# Side chains at the interface of a minibinder and a Leptospira protein

The target is a leucine rich repeat protein from Leptospira.

Target sequence: MEPIGELKNLKALHIENVRRITNFSGLGRAQELRYLSINGTFDWAQPIESFDFLSGLNQLEFFSLGFVRSLAKTPALEALACLTSLKEIRIPNHIFTLLDYALLETGLSGVKGSTFPPFKKYMSGLDTDGEWFYLLGKKAGRIKGSSPKAKEKCETHLKAYEETKINARKLLDTLAKR

Starting binder sequence: SALLEIERSADGVTLTLTPADGGDAIVLELPSPNSTATAILPDGIRLYAFALEDEEPLRRDFRSVADESLARNR

Computed backbone of the complex, before any changes:
């Protein structure tokens, strides 16, 4: 009986390039969703007004964003960070605040993709001057590895992120008591 | 702003995207069990909805769609 009822329910949804649609609150009605993906394009980042619709999607195992621009309040990802059903997330490292990434890493400990390095090295592939460090967070930017300030900037960002994780734990504890 | 709605019907699930400016709604129906529904529209709008019963096909086919989307839109 129960499996027959589930055959008519939406289990997974991929939404791509719906440009003018910014209000995704209707997704909150799809409570049997297990897999959800929302992508924009490289040329047109998909705006999303709020991620609060994720609240109550208690069967969600996978959530992915690609080429997205957040219009949400900050922190934007409180609802996502509380979904204990998640097994994997795919979230870009530069579209949310450090607090958001800290919420995910703290609240979704052990979930694939929930670890966010405060800085990450990339190589151009040509020579040593092509080494870059990309910093976690919206508008955090990058710095050349050859810069005399690169080590200090990366270490400062790491310390800021570690402190932010302390604040994220406090916030998650508050949300759990509501 | 435009609105995405999801409604359950006797036969399945209906997704409706309603433009804020009064244009025609885009409707995707998933009418049968153990099925998928796809809308691929002008200007690159794509919707893929899944009601597959088996865990492995559900995960595999969804992941394929999500991965191809990233590759296509780079």
């Amino acid at each position: 009986m129960e499996p027959i009822g589930e055959l008519k329910n939406l289990k997974a949804l991929h939404i791509e390039n719906v440009r003018r649609i910014t209000n995704f609150s209707g997704l909150g009605r799809a409570q049997e969703l297990r897999y959800l993906s929302i992508n924009g394009t490289f040329d047109w980042a998909q705006p999303i007004e709020s991620f609060d619709f994720l609240s109550g999607l208690n069967q969600l195992e996978f959530f992915s964003l690609g080429f997205v621009r957040s219009l949400a309040k900050t922190p934007a990802l409180e609802a996502l960070a509380c979904l204990t059903s998640l097994k994997e997330i795919r979230i870009p490292n530069h579209i949310f605040t450090l607090l958001d990434y800290a919420l995910l890493e703290t609240g979704l400990s052990g979930v694939k993709g929930s670890t966010f390095p405060p800085f990450k090295k990339y190589m151009s592939g040509l020579d040593t001057d092509g080494e870059w460090f990309y910093l976690l967070g919206k508008k955090a930017g990058r710095i050349k590895g050859s810069s005399p300030k690169a080590k200090e900037k990366c270490e400062t960002h790491l310390k800021a992120y570690e402190e932010t994780k302390i604040n994220a734990r406090k916030l998650l504890d508050t949300l759990a008591k509501r | 702003s435009a609105l995405l709605e999801i409604e359950r019907s006797a036969d399945g699930v209906t997704l409706t995207l309603t433009p804020a400016d009064g244009g025609d709604a885009i409707v995707l129906e998933l009418p049968s069990p153990n099925s998928t529904a796809t809308a691929i529209l002008p200007d690159g709008i794509r919707l893929y909805a899944f009601a597959l019963e088996d865990e492995e096909p559900l995960r595999r086919d969804f992941r394929s769609v999500a991965d191809e989307s990233l590759a296509r839109n780079r």

Every structure and outcome here is a computed prediction, not a laboratory measurement.

## L to R at position 4

How would replacing L with R at binder position 4 change the interaction with the target?

Result: It is predicted to weaken it greatly. In the binder's first strand, L4 rests against target L27 and makes a backbone hydrogen bond with target N23. With arginine, no reliable binding pose emerges, probably because a charged group suits this hydrophobic spot poorly. The starting sequence remains the working design.

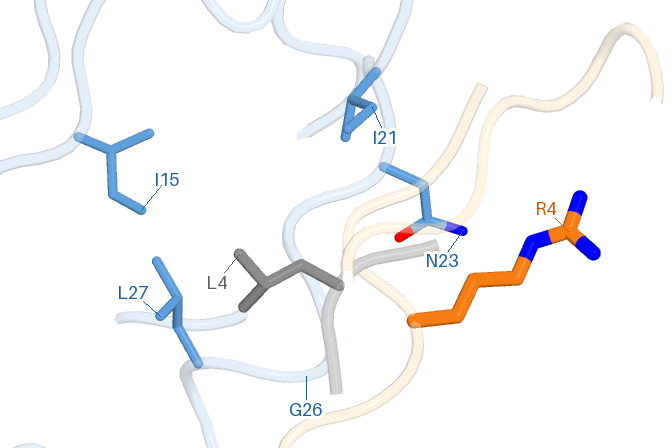
L to R at position 4, with the old side chain gray, the new one orange, and target residues including N23 and L27 blue. Here and below, any dashes link polar atoms that lie close in one sampled model; only those that persist from model to model count as bonds in the text.

## R to I at position 46

Does the binder attach better after R to I at position 46?

Result: No, it is predicted to attach far less well. R46, in the fifth strand, pairs its backbone with target E16 and lies against that residue. The variant cannot be placed with confidence. A long, positive side chain plausibly suits this acidic neighbour better than a branched hydrocarbon does.

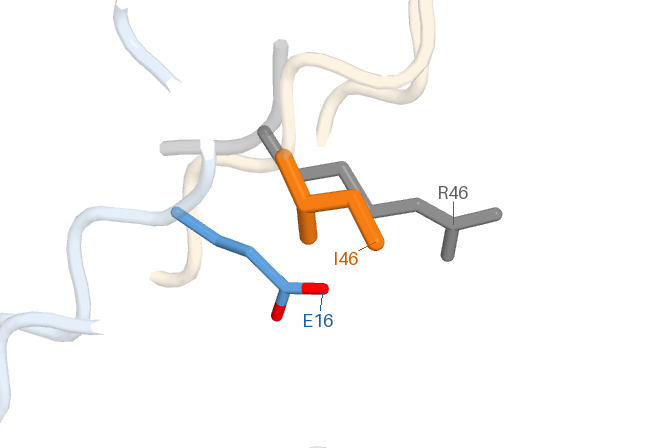
R to I at position 46, beside target E16.

## R to G at position 8

Is R to G at position 8 worth making?

Result: Probably, yes. A gain in binding is predicted. R8, in the first strand, hydrogen bonds to target N9, whereas glycine only grazes target E6 and L7. The contacts do not explain the gain, though shedding bulk or freeing the backbone may help the strand settle. This variant becomes the working design.

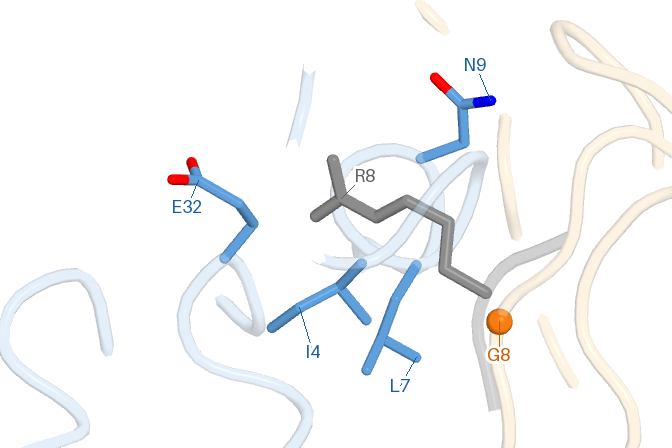
R to G at position 8, with target I4, L7, N9 and E32.

## D to S at position 43

What would D to S at position 43 do to the interaction?

Result: It would likely leave predicted binding unchanged. The binder's loop residue D43 has a backbone hydrogen bond to target N17, while serine makes only faint contact there. The acidic side chain seems dispensable, but the working design keeps it.

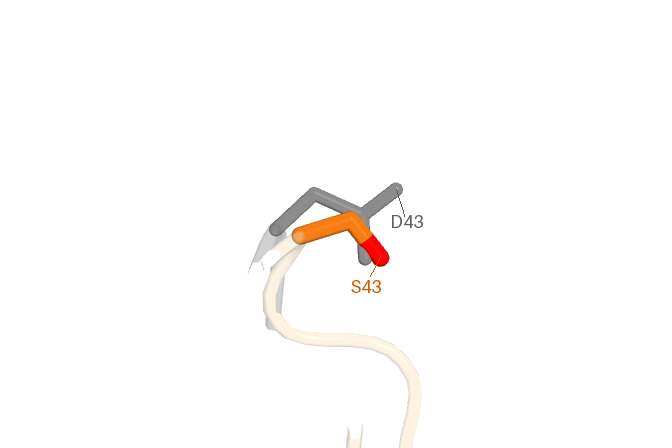
D to S at position 43, with no target residue near enough to draw.

## F to Q at position 62

After F to Q at position 62, does the binder hold the target better?

Result: No, its predicted hold is far weaker. From the helix, binder F62 nestles against target A12, L13, H14, Y35, L36, S37 and the target's own F62. Glutamine leaves no dependable pose, suggesting that a flexible amide cannot fill in for the broad aromatic ring.

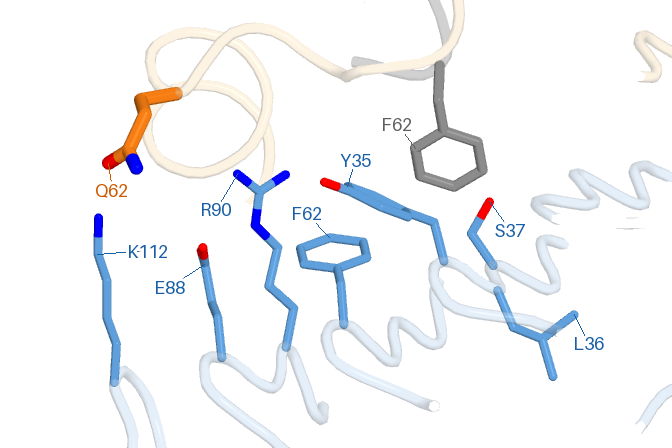
F to Q at position 62, laid onto the working design's pose, with target Y35, L36, S37 and F62.

## L to D at position 58

Would L to D at position 58 pay off?

Result: Probably not; binding is predicted to fall steeply. L58 of the binder's helix leans on target K11 and Y35, and with aspartate the complex becomes uncertain. A nearby lysine might seem to invite an acid, but its hydrocarbon stem and the tyrosine ring likely favor a nonpolar partner.

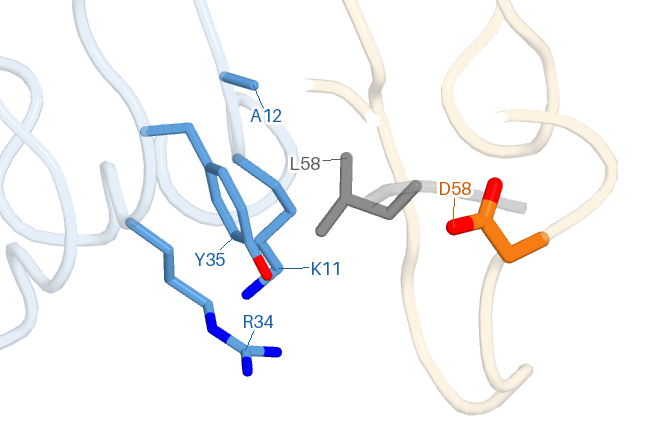
L to D at position 58, laid onto the working design's pose, with target K11, A12, R34 and Y35.

## D to A at position 21

How would D to A at position 21 affect binding?

Result: Little change is predicted. D21, in a binder loop, forms a salt bridge with target R20, and alanine has no lasting contact with the target. The bridge may contribute little, as is common where water competes for both charges. D21 stays.

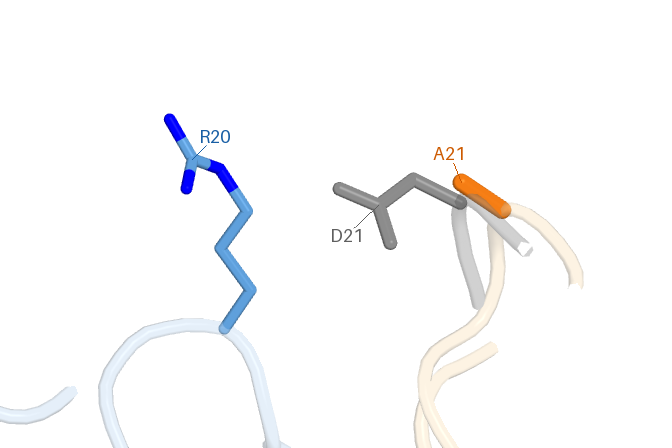
D to A at position 21, near target R20.

## V to I at position 13

Does V to I at position 13 make the binder attach more firmly?

Result: No, it is expected to attach less well. V13, in the second strand, sits against target E6 and L7. Isoleucine keeps those contacts and also reaches target N9 and L10. More contact need not mean a better fit, and the extra carbon may crowd this target segment.

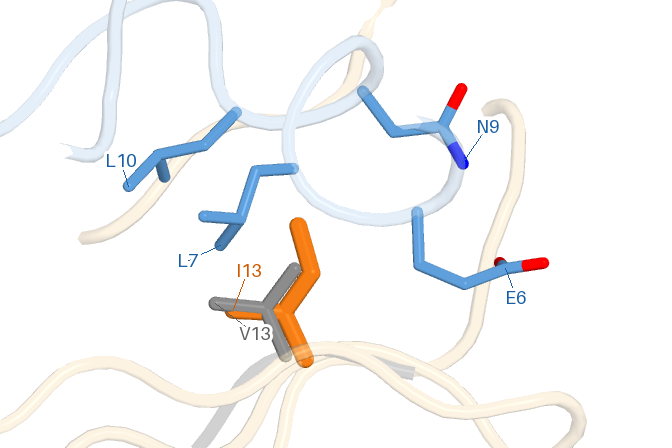
V to I at position 13, with target E6, L7, N9 and L10.

## I to P at position 6

Is there anything to gain from I to P at position 6?

Result: Probably not; predicted binding falls. I6, in the first strand, touches target L7, L10, G26 and L27. Proline retains the backbone hydrogen bond to target R29 but loses target L10 and L27. Reduced hydrophobic contact is a likely cause, and proline's ring may also strain the strand.

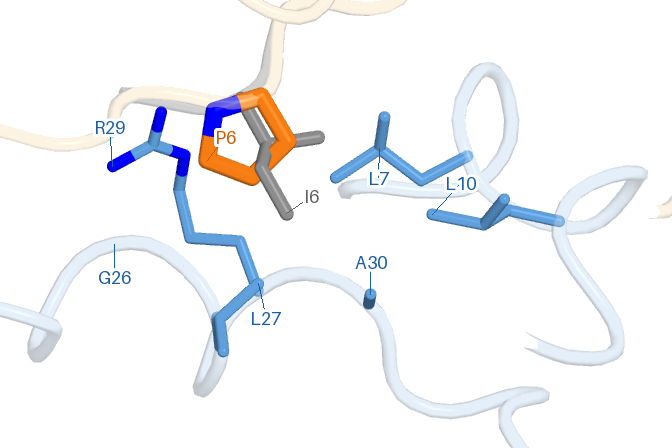
I to P at position 6, with target L7, L10, G26, L27 and R29.

## G to E at position 23

How would the interaction respond to G to E at position 23?

Result: It is predicted to stay about the same. Glycine and glutamate alike only skim target R20 from this binder loop. Although the charges are complementary, no salt bridge appears, and the replacement is not carried forward.

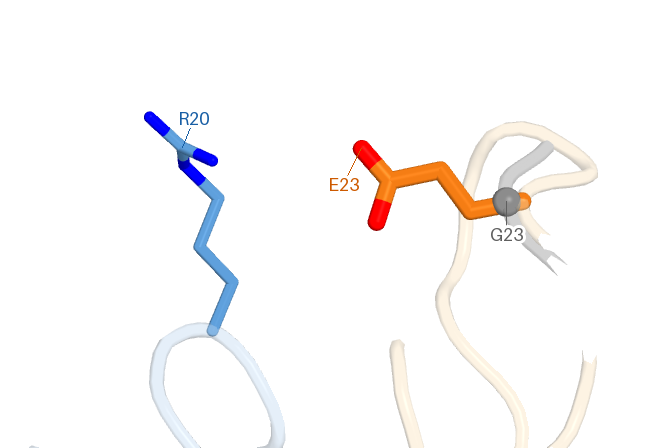
G to E at position 23, near target R20.

## F to V at position 62

Is attachment better with F to V at position 62?

Result: No, it is predicted to be far worse. Binder F62 spans the target's A12 to H14 and Y35 to S37 stretches, whereas the valine variant has no convincing pose. Valine is hydrophobic too, but presumably too short to cover these neighbouring strands.

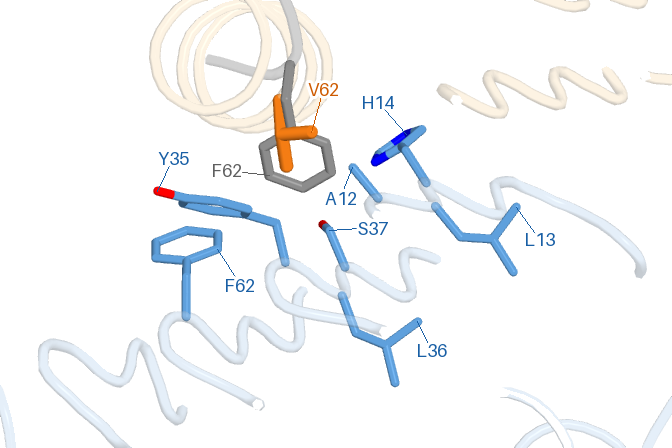
F to V at position 62, with target A12 to H14, Y35 to S37, and F62.

## L to Y at position 3

Is L to Y at position 3 worthwhile?

Result: Not for binding; no change is expected. Both side chains lie against target N23 from the binder's first strand. The site appears to accept a larger ring without rewarding it, and the working design retains L3.

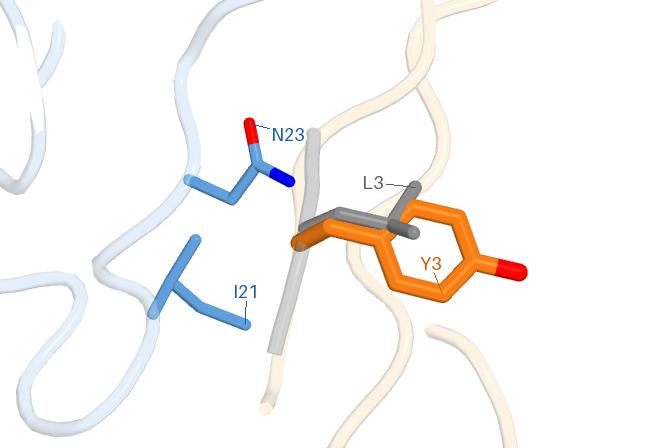
L to Y at position 3, with target I21 and N23.

## V to A at position 13

What effect would V to A at position 13 have on the interaction?

Result: Hardly any is predicted. Alanine gives up valine's packing against target E6 and L7 and just brushes target N9. Meanwhile, binder L30 gains contact with target L10, which may compensate. Position 13 seems to tolerate shrinking better than growing, and V13 remains.

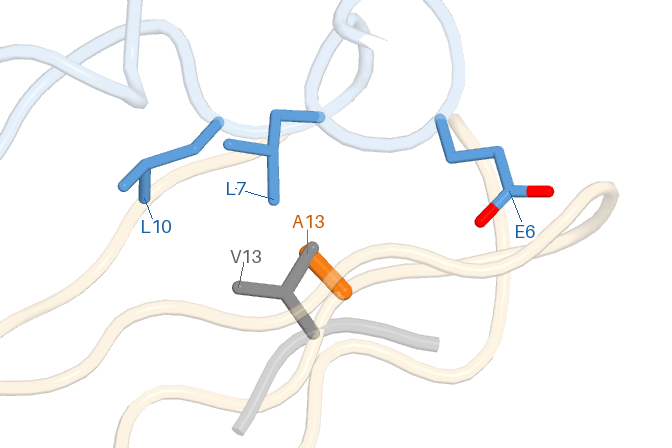
V to A at position 13, with target E6, L7 and L10.

## A to G at position 2

Does the binder attach better after A to G at position 2?

Result: Yes, it is predicted to attach far better. Glycine preserves this loop position's backbone hydrogen bonds with target T22 and N23. Alanine's contact with target I21 disappears, as does that between binder L15 and target L13. These losses do not explain the gain, but glycine's flexibility may let the backbones pair with less strain. The working design now carries G2 and G8.

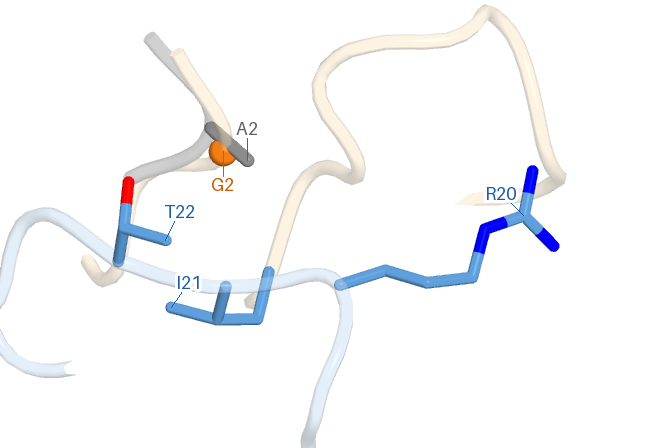
A to G at position 2, with target R20, I21 and T22.

## L to R at position 70

Would L to R at position 70 be a useful replacement?

Result: Not for binding, which is expected to stay similar. L70, on the helix, scarcely reaches target N39 and R90. Arginine puts a positive charge near the positive R90, while binder L15 and D21 gain packing against target L13 and R20, respectively. These effects may be small or may cancel, and L70 is kept.

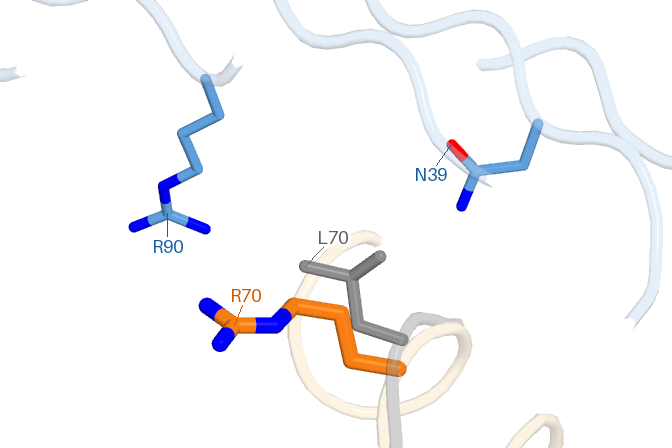
L to R at position 70, with target N39 and R90.

## G to I at position 8

How would G to I at position 8 alter the interaction?

Result: It is predicted to weaken it. In the working design, G8 lightly touches target G5 and L7. Isoleucine presses against L7, while binder V13 loses its contact there. Binder L15 and S69 gain contacts with target L13 and H14, without making up the difference. Since glycine also outperforms arginine, bulk at position 8 probably disturbs the local fit.

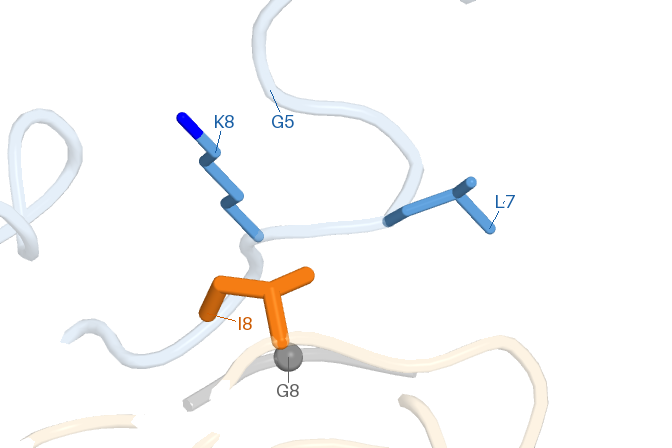
G to I at position 8, with target G5, L7 and K8.

## F to L at position 62

Does F to L at position 62 improve attachment?

Result: No, predicted attachment is far poorer. Binder F62 covers the target patch around H14 and Y35, and leucine yields no trustworthy arrangement of the two proteins. Taken with glutamine and valine, this suggests that the ring's size and flat shape matter beyond hydrophobicity alone.

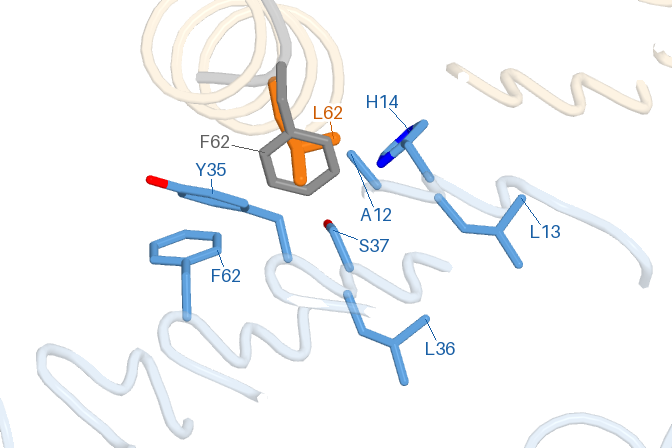
F to L at position 62, with target residues including H14, Y35 and F62.

## R to F at position 59

Is R to F at position 59 worth adopting?

Result: Probably not; a large drop in binding is predicted. R59, on the helix, rests on target Y35, and phenylalanine adds target K11, A12 and R34. Elsewhere, binder I6 trades target L27 for R29, while binder L15 and S69 pick up target L13 and H14. The contacts give no clear cause, though the ring may shift the binder out of its preferred seating.

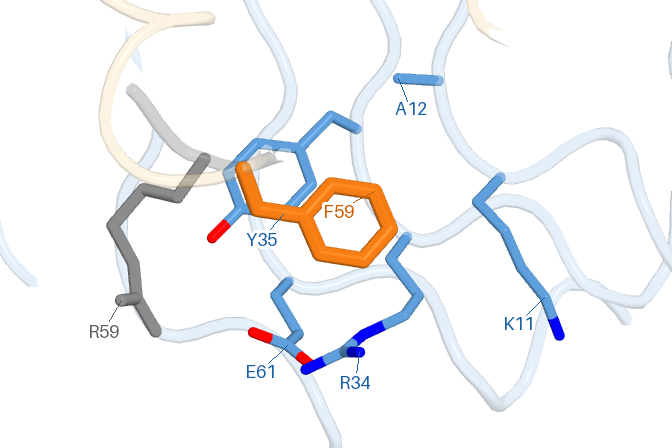
R to F at position 59, with target K11, A12, R34, Y35 and E61.

## The final design and what the target wants

The best design by predicted binding combines R to G at position 8 with A to G at position 2, and it ranks far above the start.

Final binder sequence: SGLLEIEGSADGVTLTLTPADGGDAIVLELPSPNSTATAILPDGIRLYAFALEDEEPLRRDFRSVADESLARNR

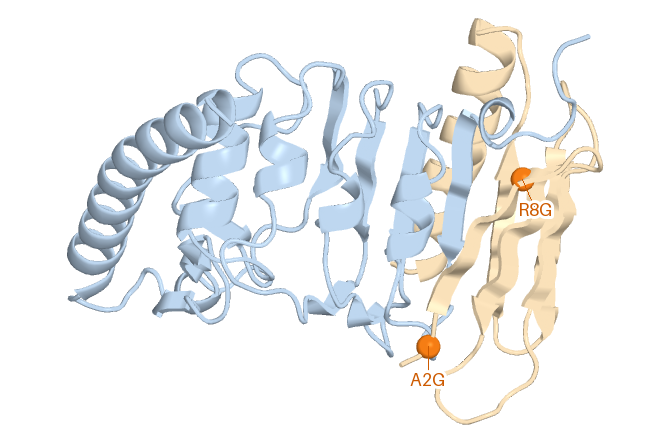
The whole final complex, with the target pale blue, the binder pale orange, and the changed positions 2 and 8 as orange spheres.

The predictions favor a binder that pairs its backbone with the target and supports that pairing with well-fitted side chains. Binder G2 and L4 pair with target T22 and N23, while R46, Y48 and F50 pair along the target strand from K11 to E16. Hydrophobic L4 and I6 cover the area around target L27, and the long, positive R46 lies beside target E16.

On the binder's helix, the predictions favor aromatic F62 across the target's strands, with nonpolar L58 and flexible R59 against target Y35. They prefer glycine at positions 2 and 8, and valine or alanine at 13. Binder positions 3, 21, 23, 43 and 70 tolerate the replacement tried at each.

The predictions argue against arginine at 4, proline at 6, added bulk at 8 or 13, isoleucine at 46, aspartate at 58, phenylalanine at 59, and smaller, nonaromatic residues at 62. On this target, modelled binding seems to depend more on how each side chain fits than on how much it touches.